Target, a helix-turn-helix DNA-binding domain protein from an unclassified member of the Caudoviricetes, the tailed phages: MKATLNGVEVEGTPEELATLIRTYSEPTAPQSVSSRLTPKQAEVYHALQQFSNGAHYSLVAEATGLEAGVVNSRLNDIVKSYSDKLIQRIGSGVFKVVG
Starting antibody Fv, VH then VL: VH: QVQLPESGPRLVKPSETLSLTCSVSGESISSDYYSWTWIRQHPGKGLEWIGNIQYDGFTLYSPSLKTRLTISIDTSKNQFYLRLNSATAADTAVYYCARARLLLSRGGYLGSSLDVWGQGTTVTVSS VL: DIVMTQSPLSLPVTPGEPASISCRSSQSLLVIKGYSALDWYLQKPGQSPQLLIYLASKRASGVPDRFSGSGSGTYFTLKISRVEAEDVGVYYCMQNLGGTLTFGQGTKVEIK

The two are predicted to dock like this:
Amino acid sequence: MKATLNGVEVEGTPEELATLIRTYSEPTAPQSVSSRLTPKQAEVYHALQQFSNGAHYSLVAEATGLEAGVVNSRLNDIVKSYSDKLIQRIGSGVFKVVG
Amino acid sequence: QVQLPESGPRLVKPSETLSLTCSVSGESISSDYYSWTWIRQHPGKGLEWIGNIQYDGFTLYSPSLKTRLTISIDTSKNQFYLRLNSATAADTAVYYCARARLLLSRGGYLGSSLDVWGQGTTVTVSS
Amino acid sequence: DIVMTQSPLSLPVTPGEPASISCRSSQSLLVIKGYSALDWYLQKPGQSPQLLIYLASKRASGVPDRFSGSGSGTYFTLKISRVEAEDVGVYYCMQNLGGTLTFGQGTKVEIK
Repeated sequence: MKATLNGVEVEGTPEELATLIRTYSEPTAPQSVSSRLTPKQAEVYHALQQFSNGAHYSLVAEATGLEAGVVNSRLNDIVKSYSDKLIQRIGSGVFKVVG
Repeated sequence: QVQLPESGPRLVKPSETLSLTCSVSGESISSDYYSWTWIRQHPGKGLEWIGNIQYDGFTLYSPSLKTRLTISIDTSKNQFYLRLNSATAADTAVYYCARARLLLSRGGYLGSSLDVWGQGTTVTVSS
Repeated sequence: DIVMTQSPLSLPVTPGEPASISCRSSQSLLVIKGYSALDWYLQKPGQSPQLLIYLASKRASGVPDRFSGSGSGTYFTLKISRVEAEDVGVYYCMQNLGGTLTFGQGTKVEIK
């Protein structure tokens, strides 16, 4: 049995082609914008994400075991690097994950 | 006791810039626990949030005013400022500054409350 | 944008009687269980607004206990158990979820 998938001819059993079509035709899950974060940035991002309306960076520091100044610096770096699309600042030392 | 007197010209001509100063007394404007807020009230109408600023210069603006609006801060003078460009008669209002207390908890950020208000200053935009 | 809708817009009252004002938001203001980002303010005639209630139900310092707030999520109520003459003015609810603030249109309370 032959089929065309995205301009490429493929051949297989009906079941093989159905599996291939589902796999190939499923949208690649868009890579999360947060997957562009460094491991150090991701650590503070995911900790902040646990607070539905955001948190002060000292609370994120407590949750991660990191020094507060380090957490504040990393959160501000994410705000700047992603133009508020991943994390927005909403108060003095207060950050929230967008979305 | 904390006070937030507003000052600036009471009459502004159309197309000119509306400029106000809020002088913070009784405490330092440099605080991790507050943000500094502008609100206005048109004649016979309700309250409208304009925007706020933190002591390091970070601002948040009302979307409806954002294109004409600048809020700035001078921590050495313990003051923050409102500039609204291209004034029209629709900008005639009483302008308030206010202190927003950040509500922080073990469960995170809970919101902000305007716990201290200035006395308000009337600005008229007219020829 | 979060839209805040108050009811009623005008509320004539008799001193000594209870009063109730409602506020509805276009989206949930719930932050965590037991806490909603909703404030109530009173502007007495000729005065600046003053904070009455924060987090939907907590009285600000110096506010008499005849004022109480309740509600969660999208619907909130301010109650005055026994109205006094000094309680006249315009009452505003305000959402403070996230970075922007939005007031309701106000409820004018006046002696009938």

The sequence shown may be one domain of a longer protein. Residues are numbered sequentially along each chain, so antibody positions do not follow a standard antibody scheme. The structures and the effects described here are computed, not measured: likely, but unverified.

The site combines a loop (F51 to H56), helix residues Y57, S58, L59 and N72, and two strand segments (R89 to G91, and V94) joined by a turn at S92 and G93. Its chemistry is mixed. R89 is positively charged, I90 and V94 are greasy, and the loop and the turn offer polar groups and exposed backbone.

In the starting model, VH covers most of this surface. CDR-H1 reaches target S92 through S31 and D32. In CDR-H2, Q54 lies against G91 and S92, D56 and F58 meet R89, and L60 covers I90. In CDR-H3, L102 sits on G91 and S92, L104 on H56, R106 pairs with E62, and Y109 spans N53, G54, I90 and V94. VL adds V31 and L97, both near N53. Each trial below changes the parent, meaning the best-ranked design so far.

Trial 1 made the mutation D56Y in CDR-H2 of VH. In the parent, D56 formed a salt bridge with target R89. The mutation is predicted to be strongly damaging; it ranked much worse, and the parent was kept. The model gave no reliable placement for the variant, so there are no new contacts to read. A likely reason is charge: tyrosine is aromatic but neutral, and cannot replace aspartate as a partner for arginine.

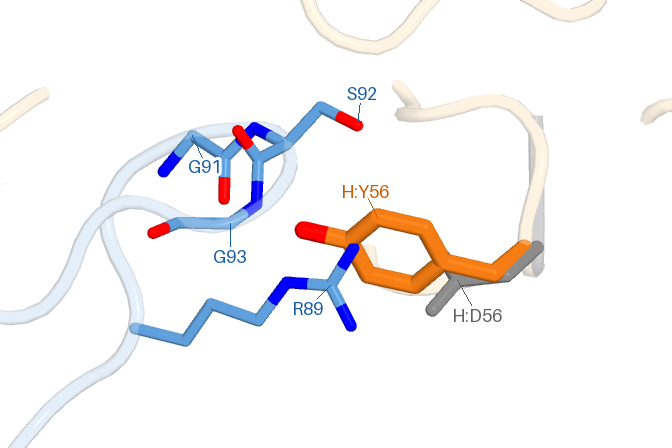
VH D56Y laid onto the parent's pose, with the old side chain in gray, the new one in orange and target residues R89, G91, S92 and G93 in blue. The close-ups each come from a single predicted structure, whose polar contacts are dashed; some don't hold up in repeat predictions, and the text doesn't count them.

Trial 2 paired G111N in CDR-H3 of VH with V31Q in CDR-L1 of VL. VH G111 made only slight contact with target N53. VL V31 rested on N53 and used its backbone to hydrogen-bond S52. The pair ranked much worse and was dropped, again without a trustworthy pose. Both new side chains are larger and polar, so crowding near N53 is a possible cause, but the trial cannot say which mutation did the harm.

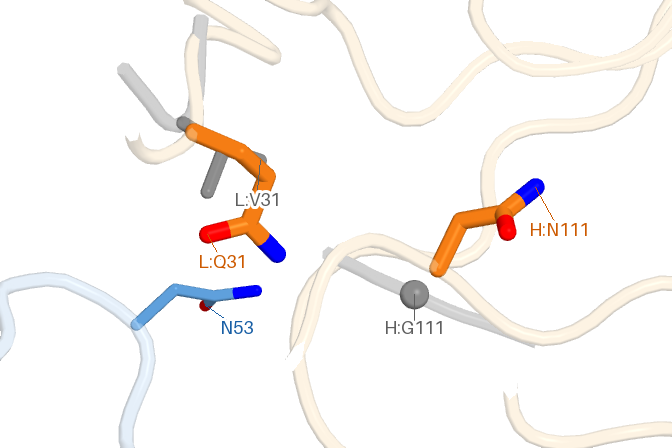
VL V31Q and VH G111N laid onto the parent's pose, beside target N53.

Trial 3 combined three VH mutations, D32G, L60M and Y109R. D32 hydrogen-bonded target S92, and L60 covered I90. Y109 packed against N53, I90 and V94, with backbone hydrogen bonds to N53 and G54. The combination is predicted to be damaging, and the parent stayed. The binder also settled in a different pose: G32 lay near target P30, M60 met Y82, and R109 moved to S35, R36 and L37. Arginine lacks the aromatic ring that tyrosine set against I90 and V94, which may have contributed, though the three effects cannot be separated.

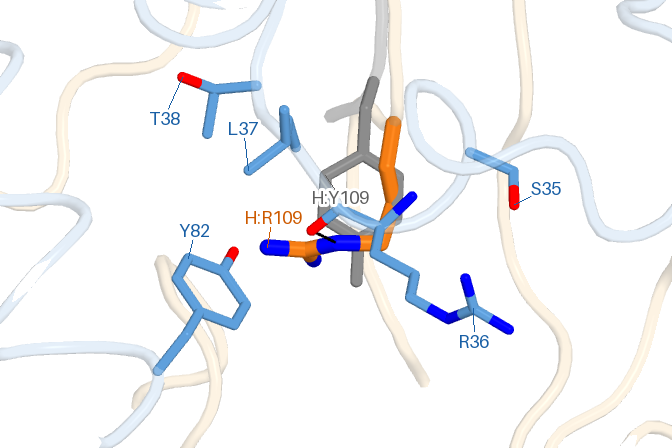
VH Y109R in the variant's pose, with the old binder laid onto it, near target S35, R36, L37, T38 and Y82.

Trial 4 also changed three VH positions: D32L, F58D and R106L. In the parent, D32 hydrogen-bonded target S92, F58 packed against R89, and R106 formed a salt bridge with E62. This set ranked much worse, and no dependable pose emerged. The parent went forward unchanged. Together the mutations removed two charged side chains and an aromatic one from the interface, a plausible reason for the loss, but blame cannot be assigned to any one of them.

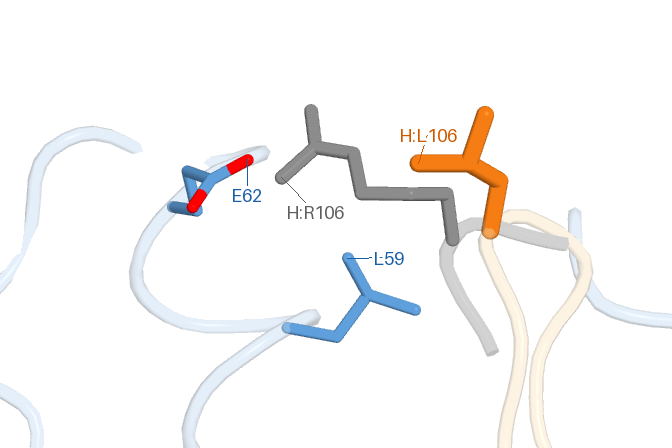
VH R106L laid onto the parent's pose, near target L59 and E62.

Trial 5 returned to VH Y109 with a single mutation, Y109N. The tyrosine still had the role described above, packing on target N53, I90 and V94 while its backbone bonded N53 and G54. Asparagine is predicted to be damaging here, and the parent was retained. N109 kept the backbone bonds, added a side-chain hydrogen bond to the backbone of N53, and still touched V94. It lost the packing on I90, however, and nearby L102 came away from G91 and S92. The likely shortfall is aromatic surface, which a small polar side chain cannot supply.

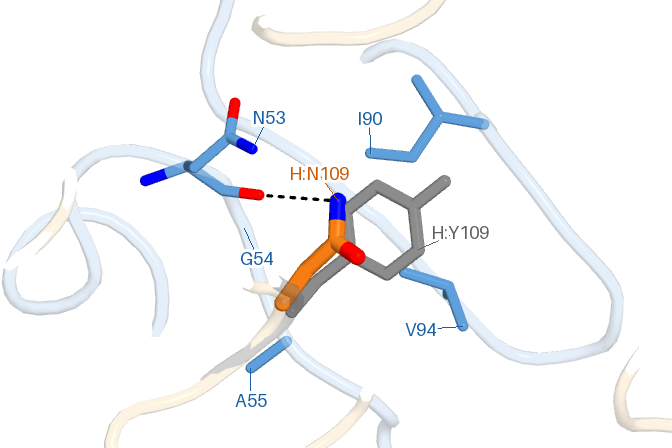
VH Y109N near target N53, G54, A55, I90 and V94.

Trial 6 made L104I in CDR-H3 of VH, where the leucine packed against target H56. The variant ranked worse, so leucine stayed. Isoleucine still packed against H56, and both residues are greasy and similar in size. The contacts therefore do not explain the drop.

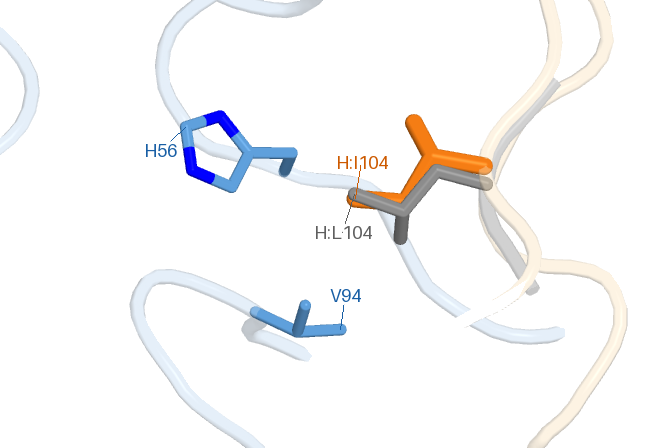
VH L104I beside target H56 and V94.

Trial 7 made Q54D in CDR-H2 of VH. Q54 had rested on target G91 and S92. The mutation is predicted to be highly advantageous; it ranked far better and became the new parent. D54 formed a salt bridge with R89, its side chain hydrogen-bonded the backbone of S92, and it still packed on S92. The side-chain bond from VH D32 to S92 and the packing of Y109 on N53 were lost along the way. The gain probably reflects the new negative charge facing arginine, since glutamine is similar in character but neutral.

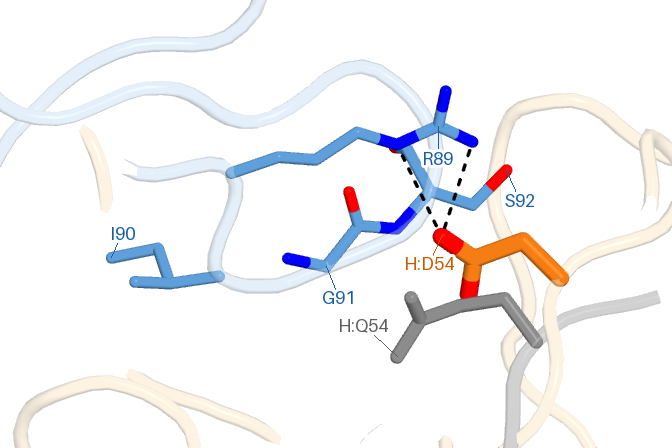
VH Q54D near target R89, I90, G91 and S92.

Trial 8 tested R106M in CDR-H3 of VH. The arginine paired with target E62 in a salt bridge. Methionine is predicted to be damaging, and the parent with D54 was kept. M106 packed on L59 instead. That greasy contact apparently did not make up for the lost charge pairing.

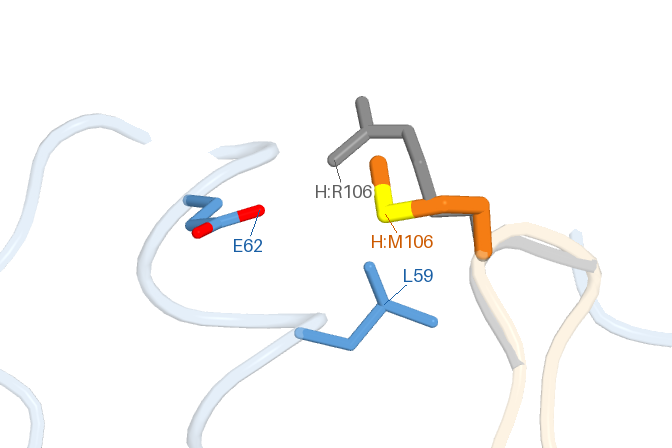
VH R106M near target L59 and E62.

Trial 9 made Y55V in CDR-H2 of VH, at a tyrosine in only light contact with target S92. The change ranked worse and was not carried forward. V55 touched S92 just as lightly, so the listed contacts offer no clear reason. Valine is smaller and has no hydroxyl, but whether that matters here is open.

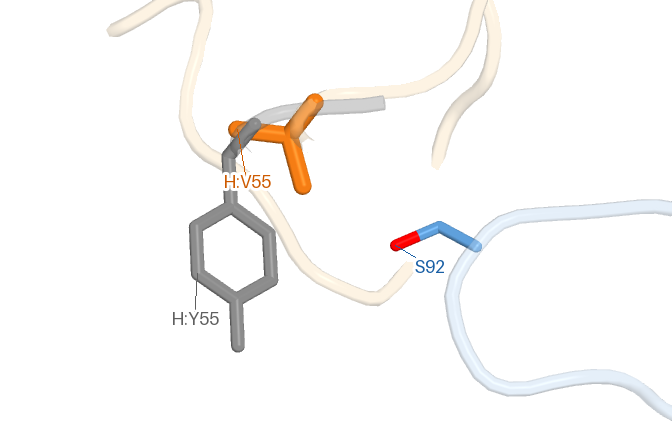
VH Y55V beside target S92.

Trial 10 came back to VH R106, this time with R106G. The parent's arginine still held its salt bridge with target E62. Glycine too is predicted to be damaging, leaving the parent in place. G106 only grazed F51 and L59. Like methionine, glycine has no charge to offer E62, which is the simplest shared explanation for the two results.

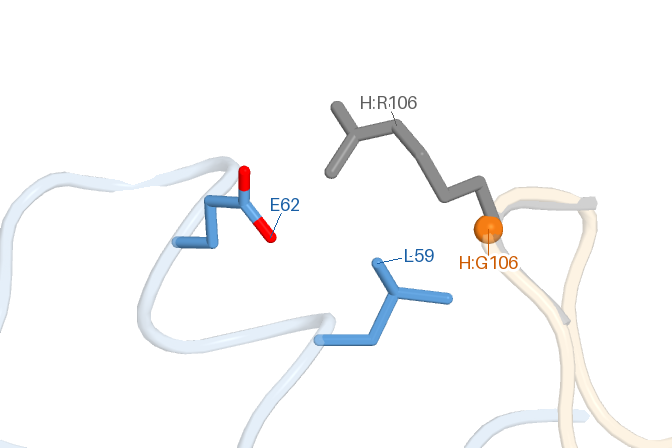
VH R106G near target L59 and E62.

Trial 11 joined two CDR-H3 mutations in VH, L102N and G107Y. L102 packed on target S92, and G107 came close to F51 without much contact. The pair is predicted to be tolerated: it ranked level with the parent, which was kept. N102 hydrogen-bonded the backbone of S92 through its side chain, Y107 touched F51 no more than glycine had, and the backbone of VH D32 gained a bond to H56. A polar side chain plausibly suits the exposed backbone at S92, although the pair brought no overall gain.

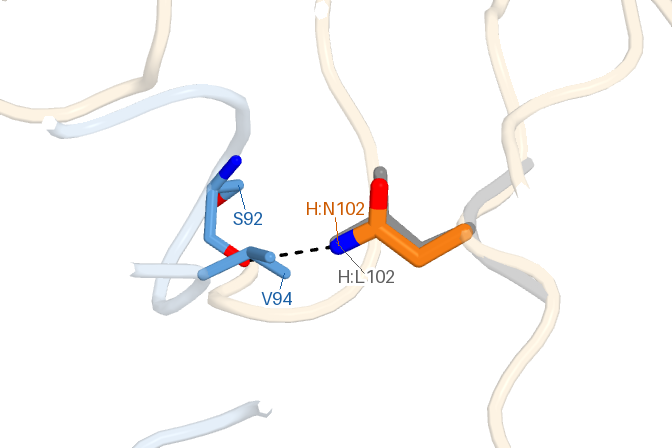
VH L102N in the variant's pose, with the old binder laid onto it, near target S92 and V94.

Trial 12 combined D32H in CDR-H1 and L102Q in CDR-H3, both in VH. In the parent, D32 hydrogen-bonded target Y57 through its side chain and S92 through its backbone, while L102 packed on S92. The pair is predicted to be advantageous; it ranked better and was carried forward. H32 kept both of those bonds and added a backbone bond to H56. Q102 packed on S92 and V94, and the unchanged VH Y55 gained a hydrogen bond to N72. The additional contacts may account for the improvement, but the two mutations were not tested apart.

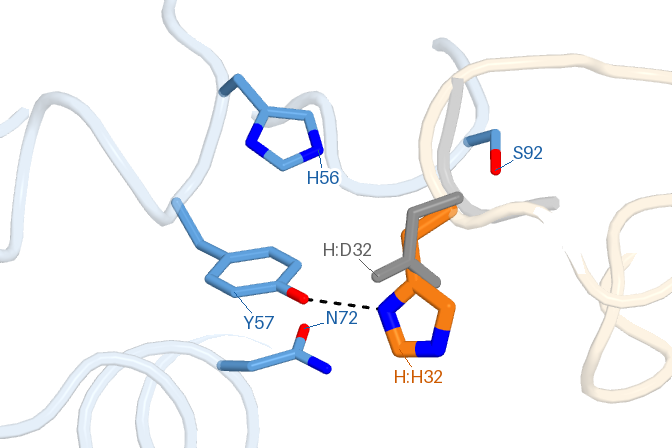
VH D32H near target H56, Y57, N72 and S92.

Trial 13 placed Y33S in CDR-H1 of VH alongside G99S in CDR-L3 of VL. Y33 packed on target H56, and VL G99 barely reached I90. The result was a tie, so the mutations are predicted to be tolerated, and the parent remained. S33 had no steady contact with the target, and the bonds from H32 to H56 and Y57 disappeared. In return, VL S99 packed on I90, and VH Q102 bonded the backbone of S92. Losses and gains may have offset one another.

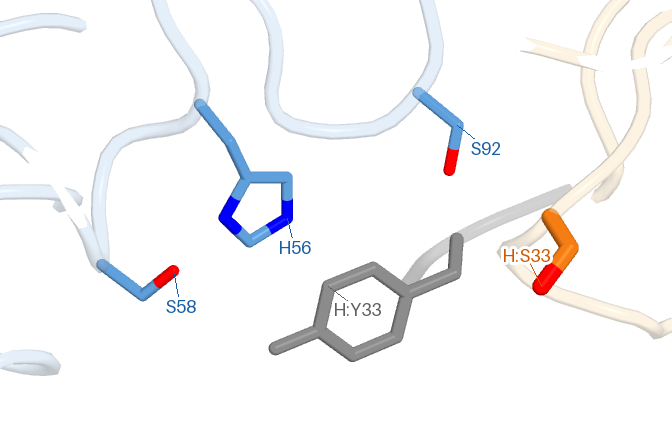
VH Y33S near target H56, S58 and S92.

Trial 14 changed both CDR-H2 aspartates of VH, with D54Q and D56K. Each formed a salt bridge with target R89, and D54 also bonded the backbone of S92. The double mutation is predicted to be strongly damaging. It ranked much worse, had no reliable pose, and was discarded. Replacing two negative charges with a neutral side chain and a positive one would be expected to turn attraction to arginine into repulsion.

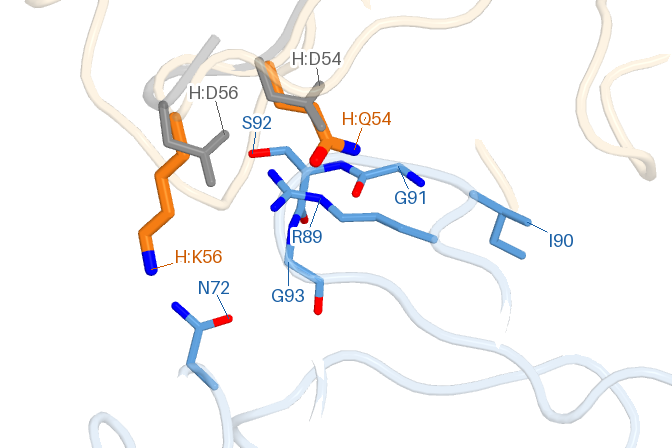
VH D54Q and D56K laid onto the parent's pose, near target N72, R89, I90, G91, S92 and G93.

Trial 15 made three VL mutations: V31S in CDR-L1, and N96G and G98D in CDR-L3. V31 packed on target N53, N96 had no steady contact, and G98 lay at the edge of I90. The trio is predicted to be advantageous, ranking better than the parent and replacing it. S31 still packed on N53, G96 remained out of contact, and D98 touched I90 as lightly as glycine had. VH Q102 also gained packing on G91. These small differences do not clearly explain the improvement or show which mutation mattered.

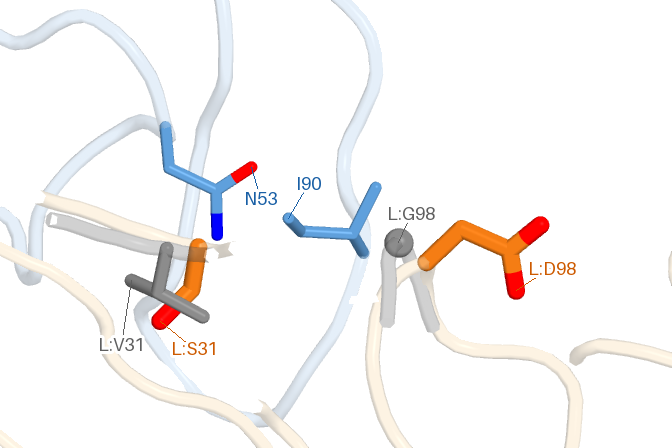
VL V31S and G98D near target N53 and I90.

This was the best design overall, and it ranks far better than the start. It carries D32H, Q54D and L102Q in VH, with V31S, N96G and G98D in VL.

Final design, VH then VL: VH: QVQLPESGPRLVKPSETLSLTCSVSGESISSHYYSWTWIRQHPGKGLEWIGNIDYDGFTLYSPSLKTRLTISIDTSKNQFYLRLNSATAADTAVYYCARARQLLSRGGYLGSSLDVWGQGTTVTVSS VL: DIVMTQSPLSLPVTPGEPASISCRSSQSLLSIKGYSALDWYLQKPGQSPQLLIYLASKRASGVPDRFSGSGSGTYFTLKISRVEAEDVGVYYCMQGLDGTLTFGQGTKVEIK

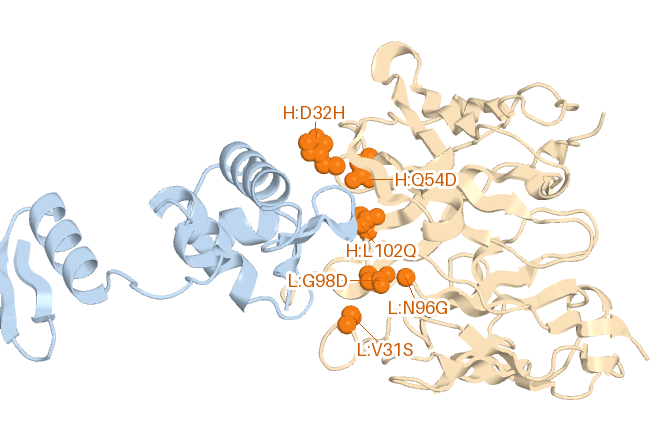
The whole final complex, with the target in pale blue, the binder in pale orange and the side chains that differ from the start as orange spheres.

For this target, the predictions most clearly favor negative charge opposite R89. In the final model, VH D54 and D56 both pair with it. Losing D56 alone was costly, gaining D54 alone was the largest single improvement, and neutral or positive replacements should be avoided at both positions.

The next priority is VH Y109, which lies over I90 and V94 while its backbone bonds the N53 to G54 loop. An aromatic side chain is favored: asparagine alone ranked worse, as did arginine within a combination. Leucine is preferred at VH 104 against H56, and tyrosine at VH 55, even though the contacts at the time of testing did not explain either preference. Arginine is the safer choice at VH 106. Methionine and glycine each ranked worse alone, although the salt bridge to E62 is not among the main contacts of the final model.

Around the S92 turn, polar side chains look acceptable at VH 102, and histidine at VH 32 belongs to a favorable pair. Neither has been isolated. In VL, serine at position 31 came with an improvement and glutamine with a sharp loss, both in combinations, so a small residue near N53 is a tentative preference. VH F58 and L60 still cover R89 and I90 in the final model. Their replacements were tried only in unfavorable combinations, so keeping them is prudent rather than proven.